A phenylalanine stands near the C-terminal end of the target, Testis expressed 12 from Euarchontoglires, in a helical stretch where hydrophobic and charged side chains mingle. The binder is a 94-residue helical minibinder.

Target sequence: IMANHLVKPDSRNCKRTRELEERAAIDASYIDEIDGLFKEADIIENFLIQKRELLRQRFTVIANTLHG

Starting binder: SELLRRGRRFASRAVRIARRLGVPLSFEEALLPARGALRMEEALEELEEVEASSGPSSSASSEVASLIREFERYFEGALRASRRVLALRPRAAQ

Predicted structure:
């Protein structure tokens, strides 16, 4: 019974190693997805800020024209 | 439009990441930034129409004020949603 309870064919050890490799690949893909998401969020936030500034500028011009 | 198409893709990704992190973020909430940007474009078009058709008037001034108030509501919600997505970023060494 020595070691035999852990002597799994090399397939068991390969299976565990393969599982670890698959998890590492999943983690890397997740990190890439997060990085892409935050870059997109920065772009959207800047876009929103620029559009707000444009609207405020247009409002000021129109309000001045309406009130003289 | 391309802005809304891009926004839907963004929202799907954000919701997926938030769910994995255990942070509540609905698809509608994550879509607010794109909807806010679209509402802004609509508001600018409406302001152009008021300027072109009305000239100076109290009615035009009231309509402009109403458009700005509506936009500010959308902007605040959209910005908050964008900041919530940015807050999902694990801050290294934080």
């Amino acid at each position: 019974i020595m070691a035999n309870h852990l002597v799994k064919p090399d397939s068991r050890n390969c299976k565990r190693t393969r599982e670890l490799e698959e998890r590492a690949a999943i983690d890397a893909s997740y990190i890439d997805e997060i990085d892409g998401l935050f870059k997109e969020a920065d772009i959207i936030e800047n876009f929103l800020i620029q559009k707000r500034e444009l609207l405020r500028q247009r409002f000021t011009v129109i309000a001045n024209t309406l009130h003289g | 439009s391309e802005l809304l198409r891009r926004g839907r893709r963004f929202a799907s990704r954000a919701v997926r990441i938030a769910r994995r992190l255990g942070v509540p973020l609905s698809f509608e909430e994550a879509l607010l930034p794109a909807r806010g940007a679209l509402r802004m474009e609509e508001a600018l078009e409406e302001l152009e129409e008021v300027e072109a058709s009305s000239g100076p008037s109290s009615s035009a001034s009231s309509e402009v004020a109403s458009l700005i108030r509506e936009f500010e509501r959308y902007f605040e919600g959209a910005l908050r949603a964008s900041r919530r997505v940015l807050a999902l970023r694990p801050r290294a060494a934080q």

Every structure and every change in binding described here comes from computation, not from measurement. Each candidate makes one replacement in the template, the best design so far.

S61R, in the binder's third helix, leaves predicted affinity about the same. Neither the starting design nor this candidate can be placed reliably on the target, so there are no contacts to compare. The start remains the template.

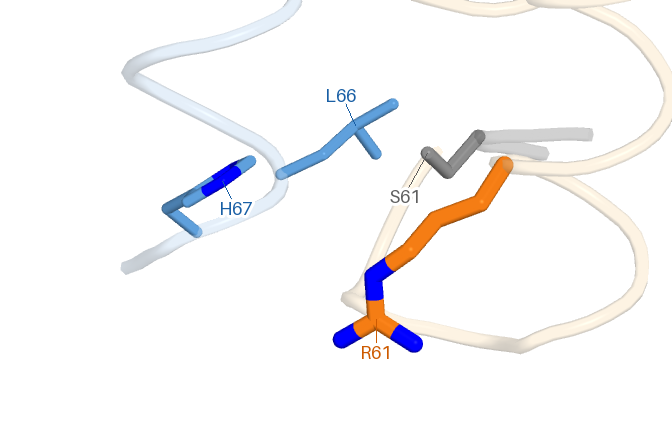
S61R near target Leu66 and His67, with the old side chain in gray, the new one in orange and target residues in blue. Here and below, any dashes link polar atoms that lie close in one sampled model; only those that persist from model to model count as bonds in the text.

E41D, in the second helix, comes out far ahead in the prediction. The complex now has a well-defined arrangement, in which binder Asp41 forms a salt bridge with target Lys51. Aspartate has glutamate's charge on a side chain one carbon shorter, so the gain probably reflects reach or fit. This candidate becomes the template.

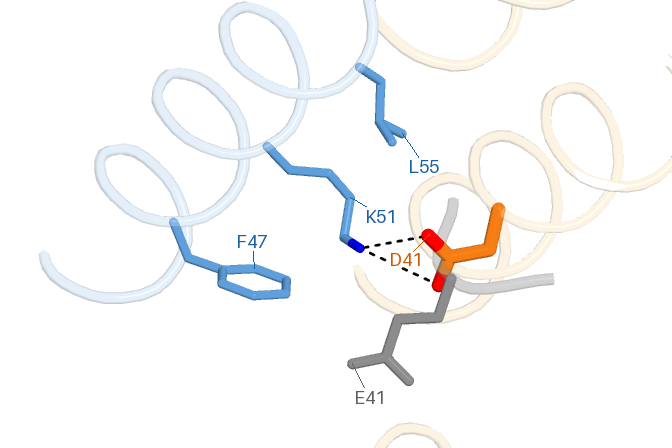
E41D with target Phe47, Lys51 and Leu55.

With L47H, further along the second helix, predicted affinity decreases sharply. Binder Leu47 rests against target Phe59 and Ile62, whereas the histidine version has no dependable binding geometry. A rigid, polar ring plausibly fits this hydrophobic patch poorly. The template is unchanged.

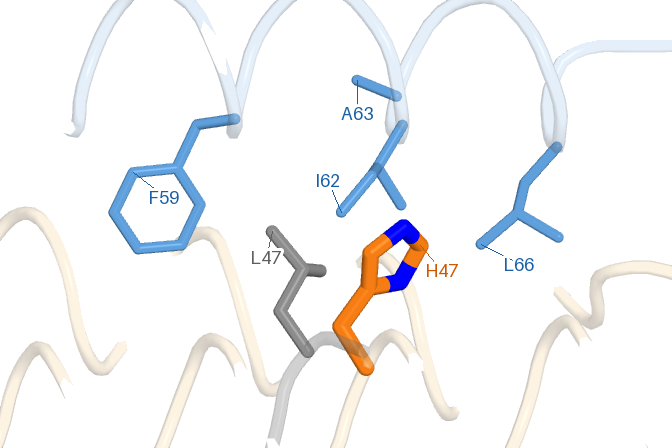
L47H laid onto the template's pose, beside target Phe59, Ile62, Ala63 and Leu66.

P56I, in the loop between the second and third helices, is strongly disfavored by the calculation. Binder Pro56 touches target Leu66 and Gly68, but with isoleucine the binder's placement becomes uncertain. Both side chains are nonpolar, which suggests that proline's restraint on the loop backbone is what matters. Proline stays.

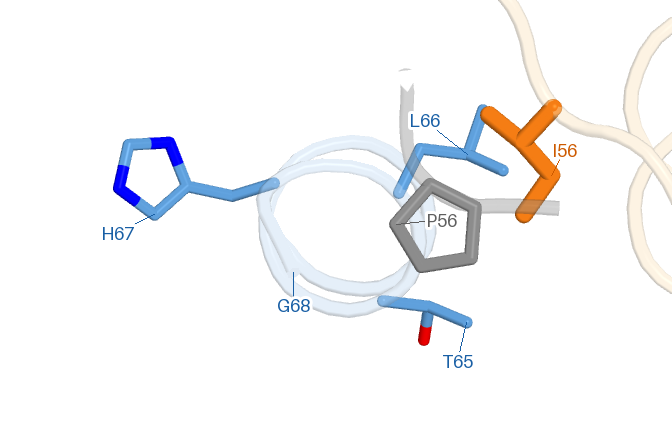
P56I superimposed on the template's pose, near target Thr65, Leu66, His67 and Gly68.

F75E, in the third helix, is expected to reduce affinity. Binder Phe75 covers target Leu48, Ile49 and Arg52. Glutamate keeps only the arginine, with which it forms a salt bridge, and other contacts shift across the interface. The new charge pair apparently cannot make up for the lost hydrophobic packing, and the template keeps Phe75.

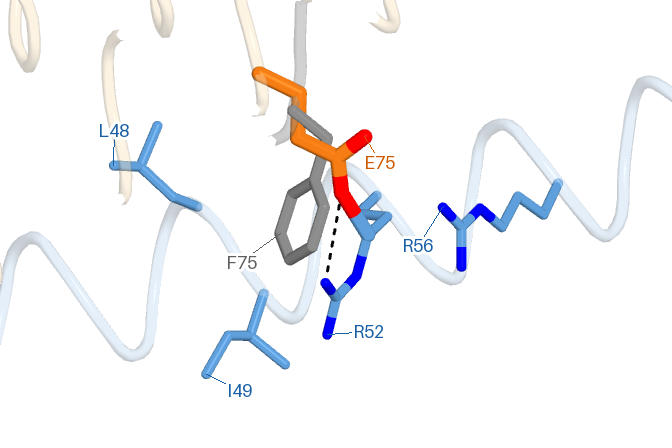
F75E among target Leu48, Ile49, Arg52 and Arg56.

When E48W is made in the second helix, the modelled interaction gets much weaker. Binder Glu48 pairs with the positive charge of target Arg58, while the tryptophan candidate finds no convincing position on the target. Lost charge, added bulk or both could be responsible. Glu48 is retained.

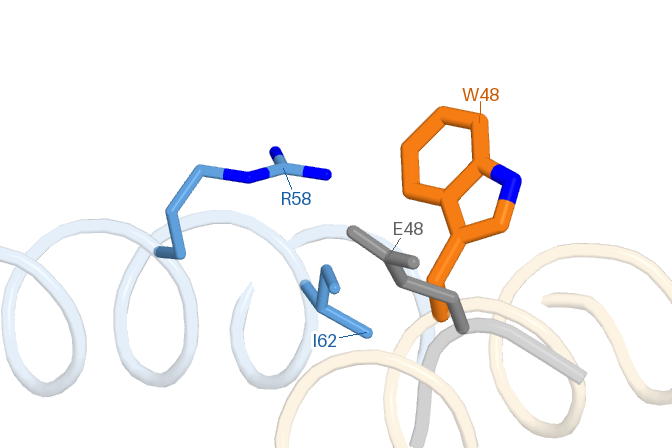
E48W placed on the template's pose, with target Arg58 and Ile62.

F71M, in the third helix, comes out behind in the prediction. The ring of binder Phe71 spans target Arg52, Leu55, Arg56 and Phe59. Methionine reaches only Phe59, although binder Met40 picks up target Leu55. A slender, flexible chain seems unable to cover the same surface as a broad ring, so Phe71 remains.

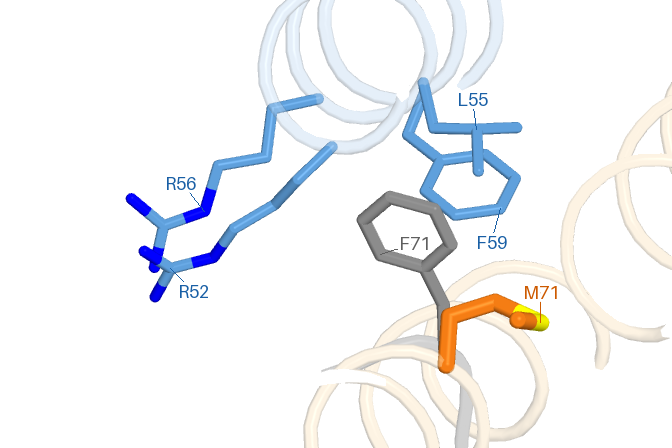
F71M facing target Arg52, Leu55, Arg56 and Phe59.

With S82V, later in the third helix, predicted affinity increases. Binder Ser82 makes a hydrogen bond to the backbone of target Ala41; valine instead nestles against target Ala41, Ile44 and Glu45. Contact with that glutamate also passes from binder Leu79 to Leu86. Compact nonpolar packing appears to be worth more here than the hydrogen bond, and Val82 joins Asp41 in the template.

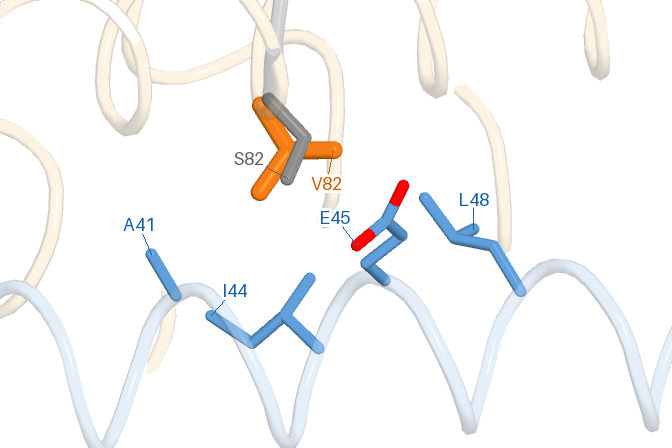
S82V with target Ala41, Ile44, Glu45 and Leu48.

S61R, made in this updated template, has no appreciable effect on the modelled interaction. Binder Ser61 only grazes target Leu66 and His67, while arginine lies against His67. That closer contact near the target's tip seems to add little, and serine is kept.

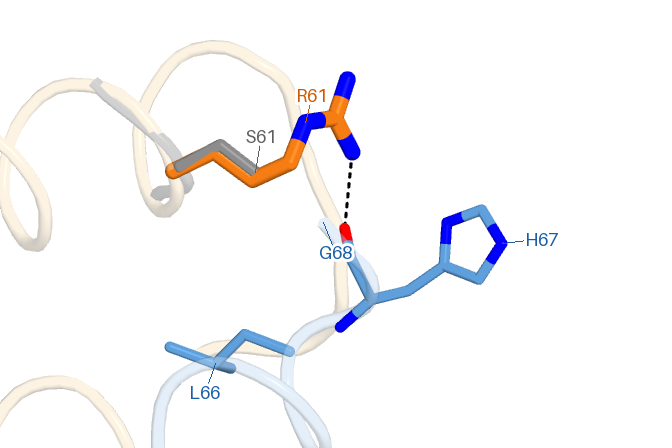
S61R beside target Leu66, His67 and Gly68.

R20E, in the first helix, comes out level in the prediction. Either side chain leans on target Tyr30, suggesting that this contact is indifferent to the sign of the charge. The template keeps Arg20.

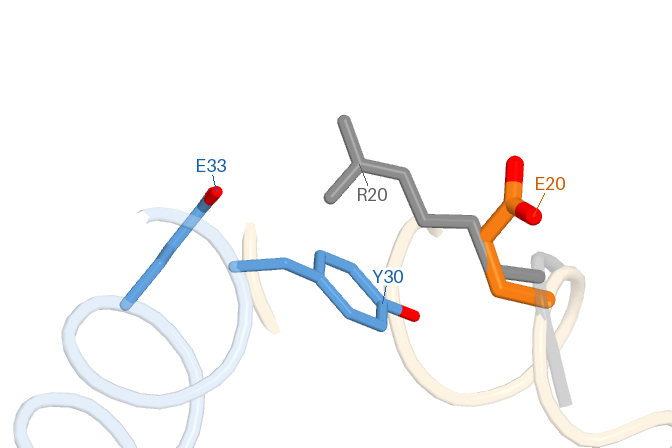
R20E next to target Tyr30 and Glu33.

L47A, in the second helix, is expected to enhance affinity. Alanine keeps leucine's contact with target Phe59 but gives up Ile62. Elsewhere, binder Glu51 gains packing and a hydrogen bond with target Thr65, binder Ala60 meets target Leu66, and binder Val64 loses target Ala63. A smaller residue may let the helices settle together more comfortably, and limited room would also fit the histidine result. Ala47 enters the template.

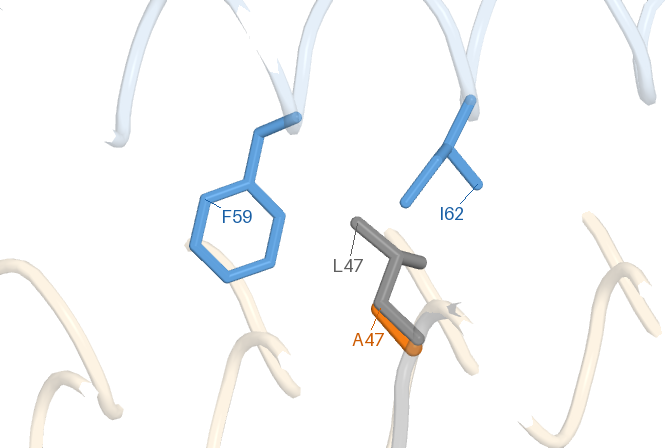
L47A opposite target Phe59 and Ile62.

After E51A, one helical turn further on, predicted affinity holds steady. Binder Glu51 touches target Ile62, Thr65 and Leu66 and hydrogen-bonds to the threonine. Alanine retains only Leu66, and binder Ser61 loses its hydrogen bond to that residue's backbone. The contacts do not explain why these losses cost so little. Glu51 stays.

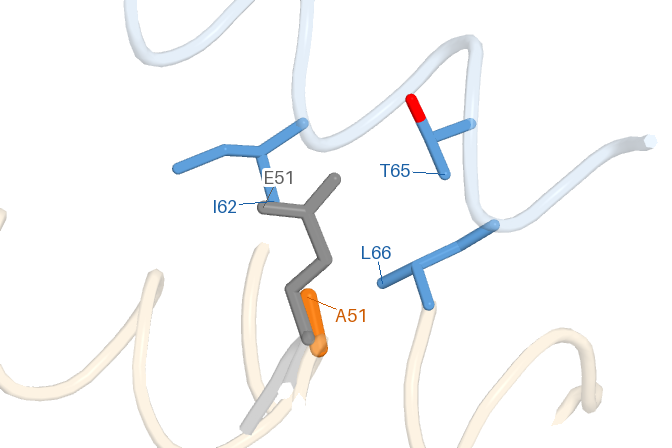
E51A with target Ile62, Thr65 and Leu66.

E51R is neither favored nor disfavored by the calculation. Arginine lies along target Ile62 and Thr65 without glutamate's hydrogen bond or its Leu66 contact, and binder Ala47 now reaches target Ile62. Since acidic, basic and small residues fare alike here, the bond to Thr65 is unlikely to account for the gain from L47A. The template stands.

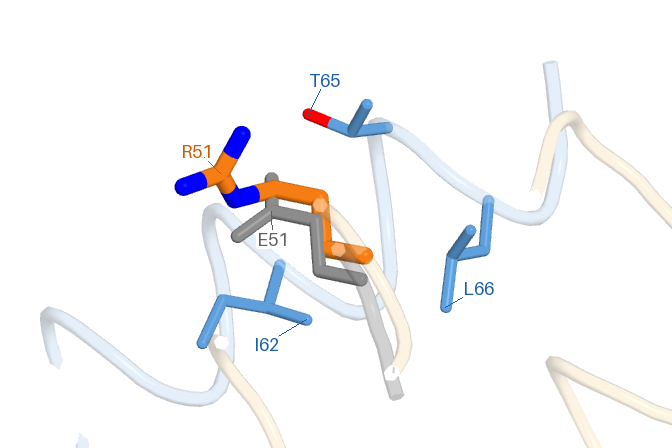
E51R alongside target Ile62, Thr65 and Leu66.

L86R, near the end of the third helix, leaves the modelled interaction about as strong as before. Arginine preserves leucine's contacts with target Ala41 and Glu45 and adds salt bridges to target Asp42 and Glu45, while binder Leu79 and Ala92 also gain contacts. The cost of drawing charged groups out of water may offset these additions. The replacement is not carried forward.

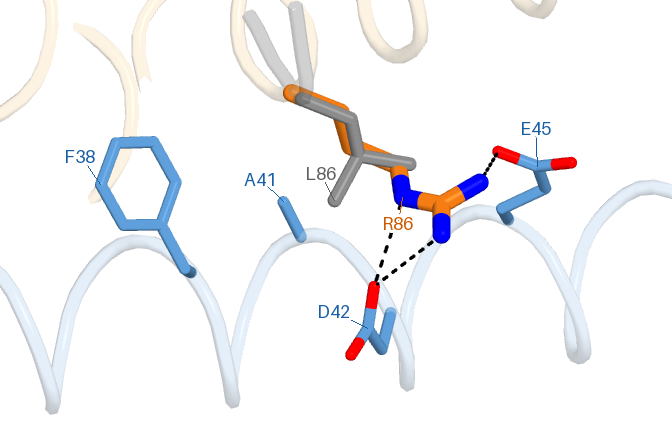
L86R near target Phe38, Ala41, Asp42 and Glu45.

L86A likewise ties with the template in the prediction. Alanine loses target Glu45 and merely brushes Phe38 and Ala41, but binder Leu79 and Pro90 take up contacts with target Glu45 and Phe38, respectively. Neighbors may compensate, and the position appears tolerant of both size and charge. Leu86 is retained.

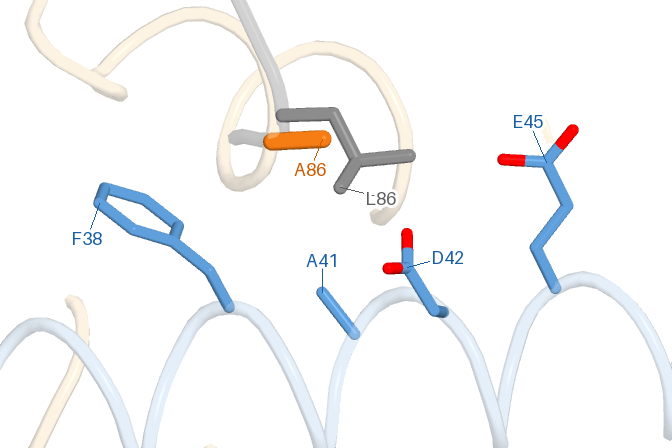
L86A with target Phe38, Ala41, Asp42 and Glu45.

S61R, now in the template containing Ala47, is expected to leave affinity essentially unchanged. Serine and arginine both hydrogen-bond to the backbone of target Leu66, and arginine also rests on Leu66 and His67. Extra contact at this edge again seems unimportant, so serine remains.

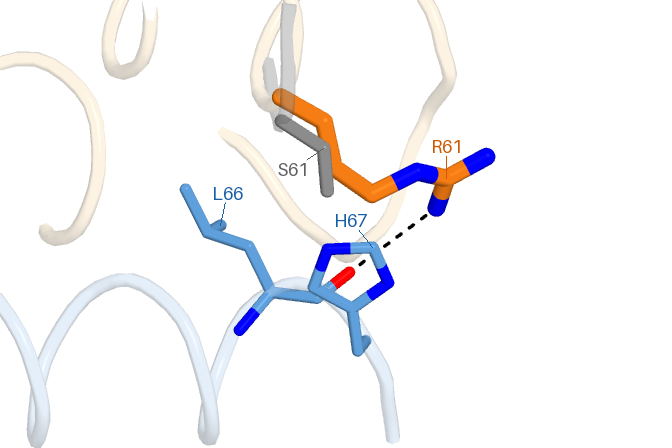
S61R next to target Leu66 and His67.

The best design of the series combines E41D, L47A and S82V. It comes out far ahead of the start in the prediction, and its interface is modelled with confidence.

Final binder: SELLRRGRRFASRAVRIARRLGVPLSFEEALLPARGALRMDEALEEAEEVEASSGPSSSASSEVASLIREFERYFEGALRAVRRVLALRPRAAQ

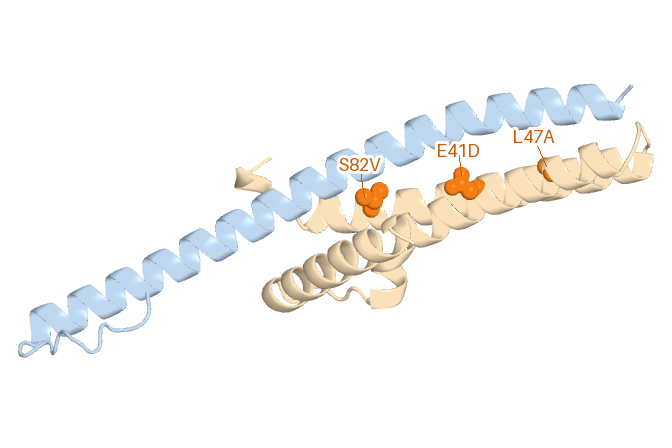
The whole final complex, with the target in pale blue, the binder in pale orange and side chains that differ from the start as orange spheres.

Against this target, the predictions favor a hydrophobic strip flanked by matching charges. On the binder's third helix, they prefer aromatic rings at positions 71 and 75, covering the target from Leu48 to Phe59, and a compact nonpolar residue at 82 against target Ala41 and Ile44. On the second helix, they prefer the short acid Asp41 opposite target Lys51, Glu48 opposite target Arg58, and a small residue at 47 beside target Phe59. Proline is favored at loop position 56.

The calculations argue against a bulky polar ring at binder position 47, tryptophan at 48, isoleucine at 56, methionine at 71, and trading the ring at 75 for a salt bridge. Binder positions 20, 51, 61 and 86 tolerate the replacements tried, and added contacts there bring no clear gain in predicted affinity.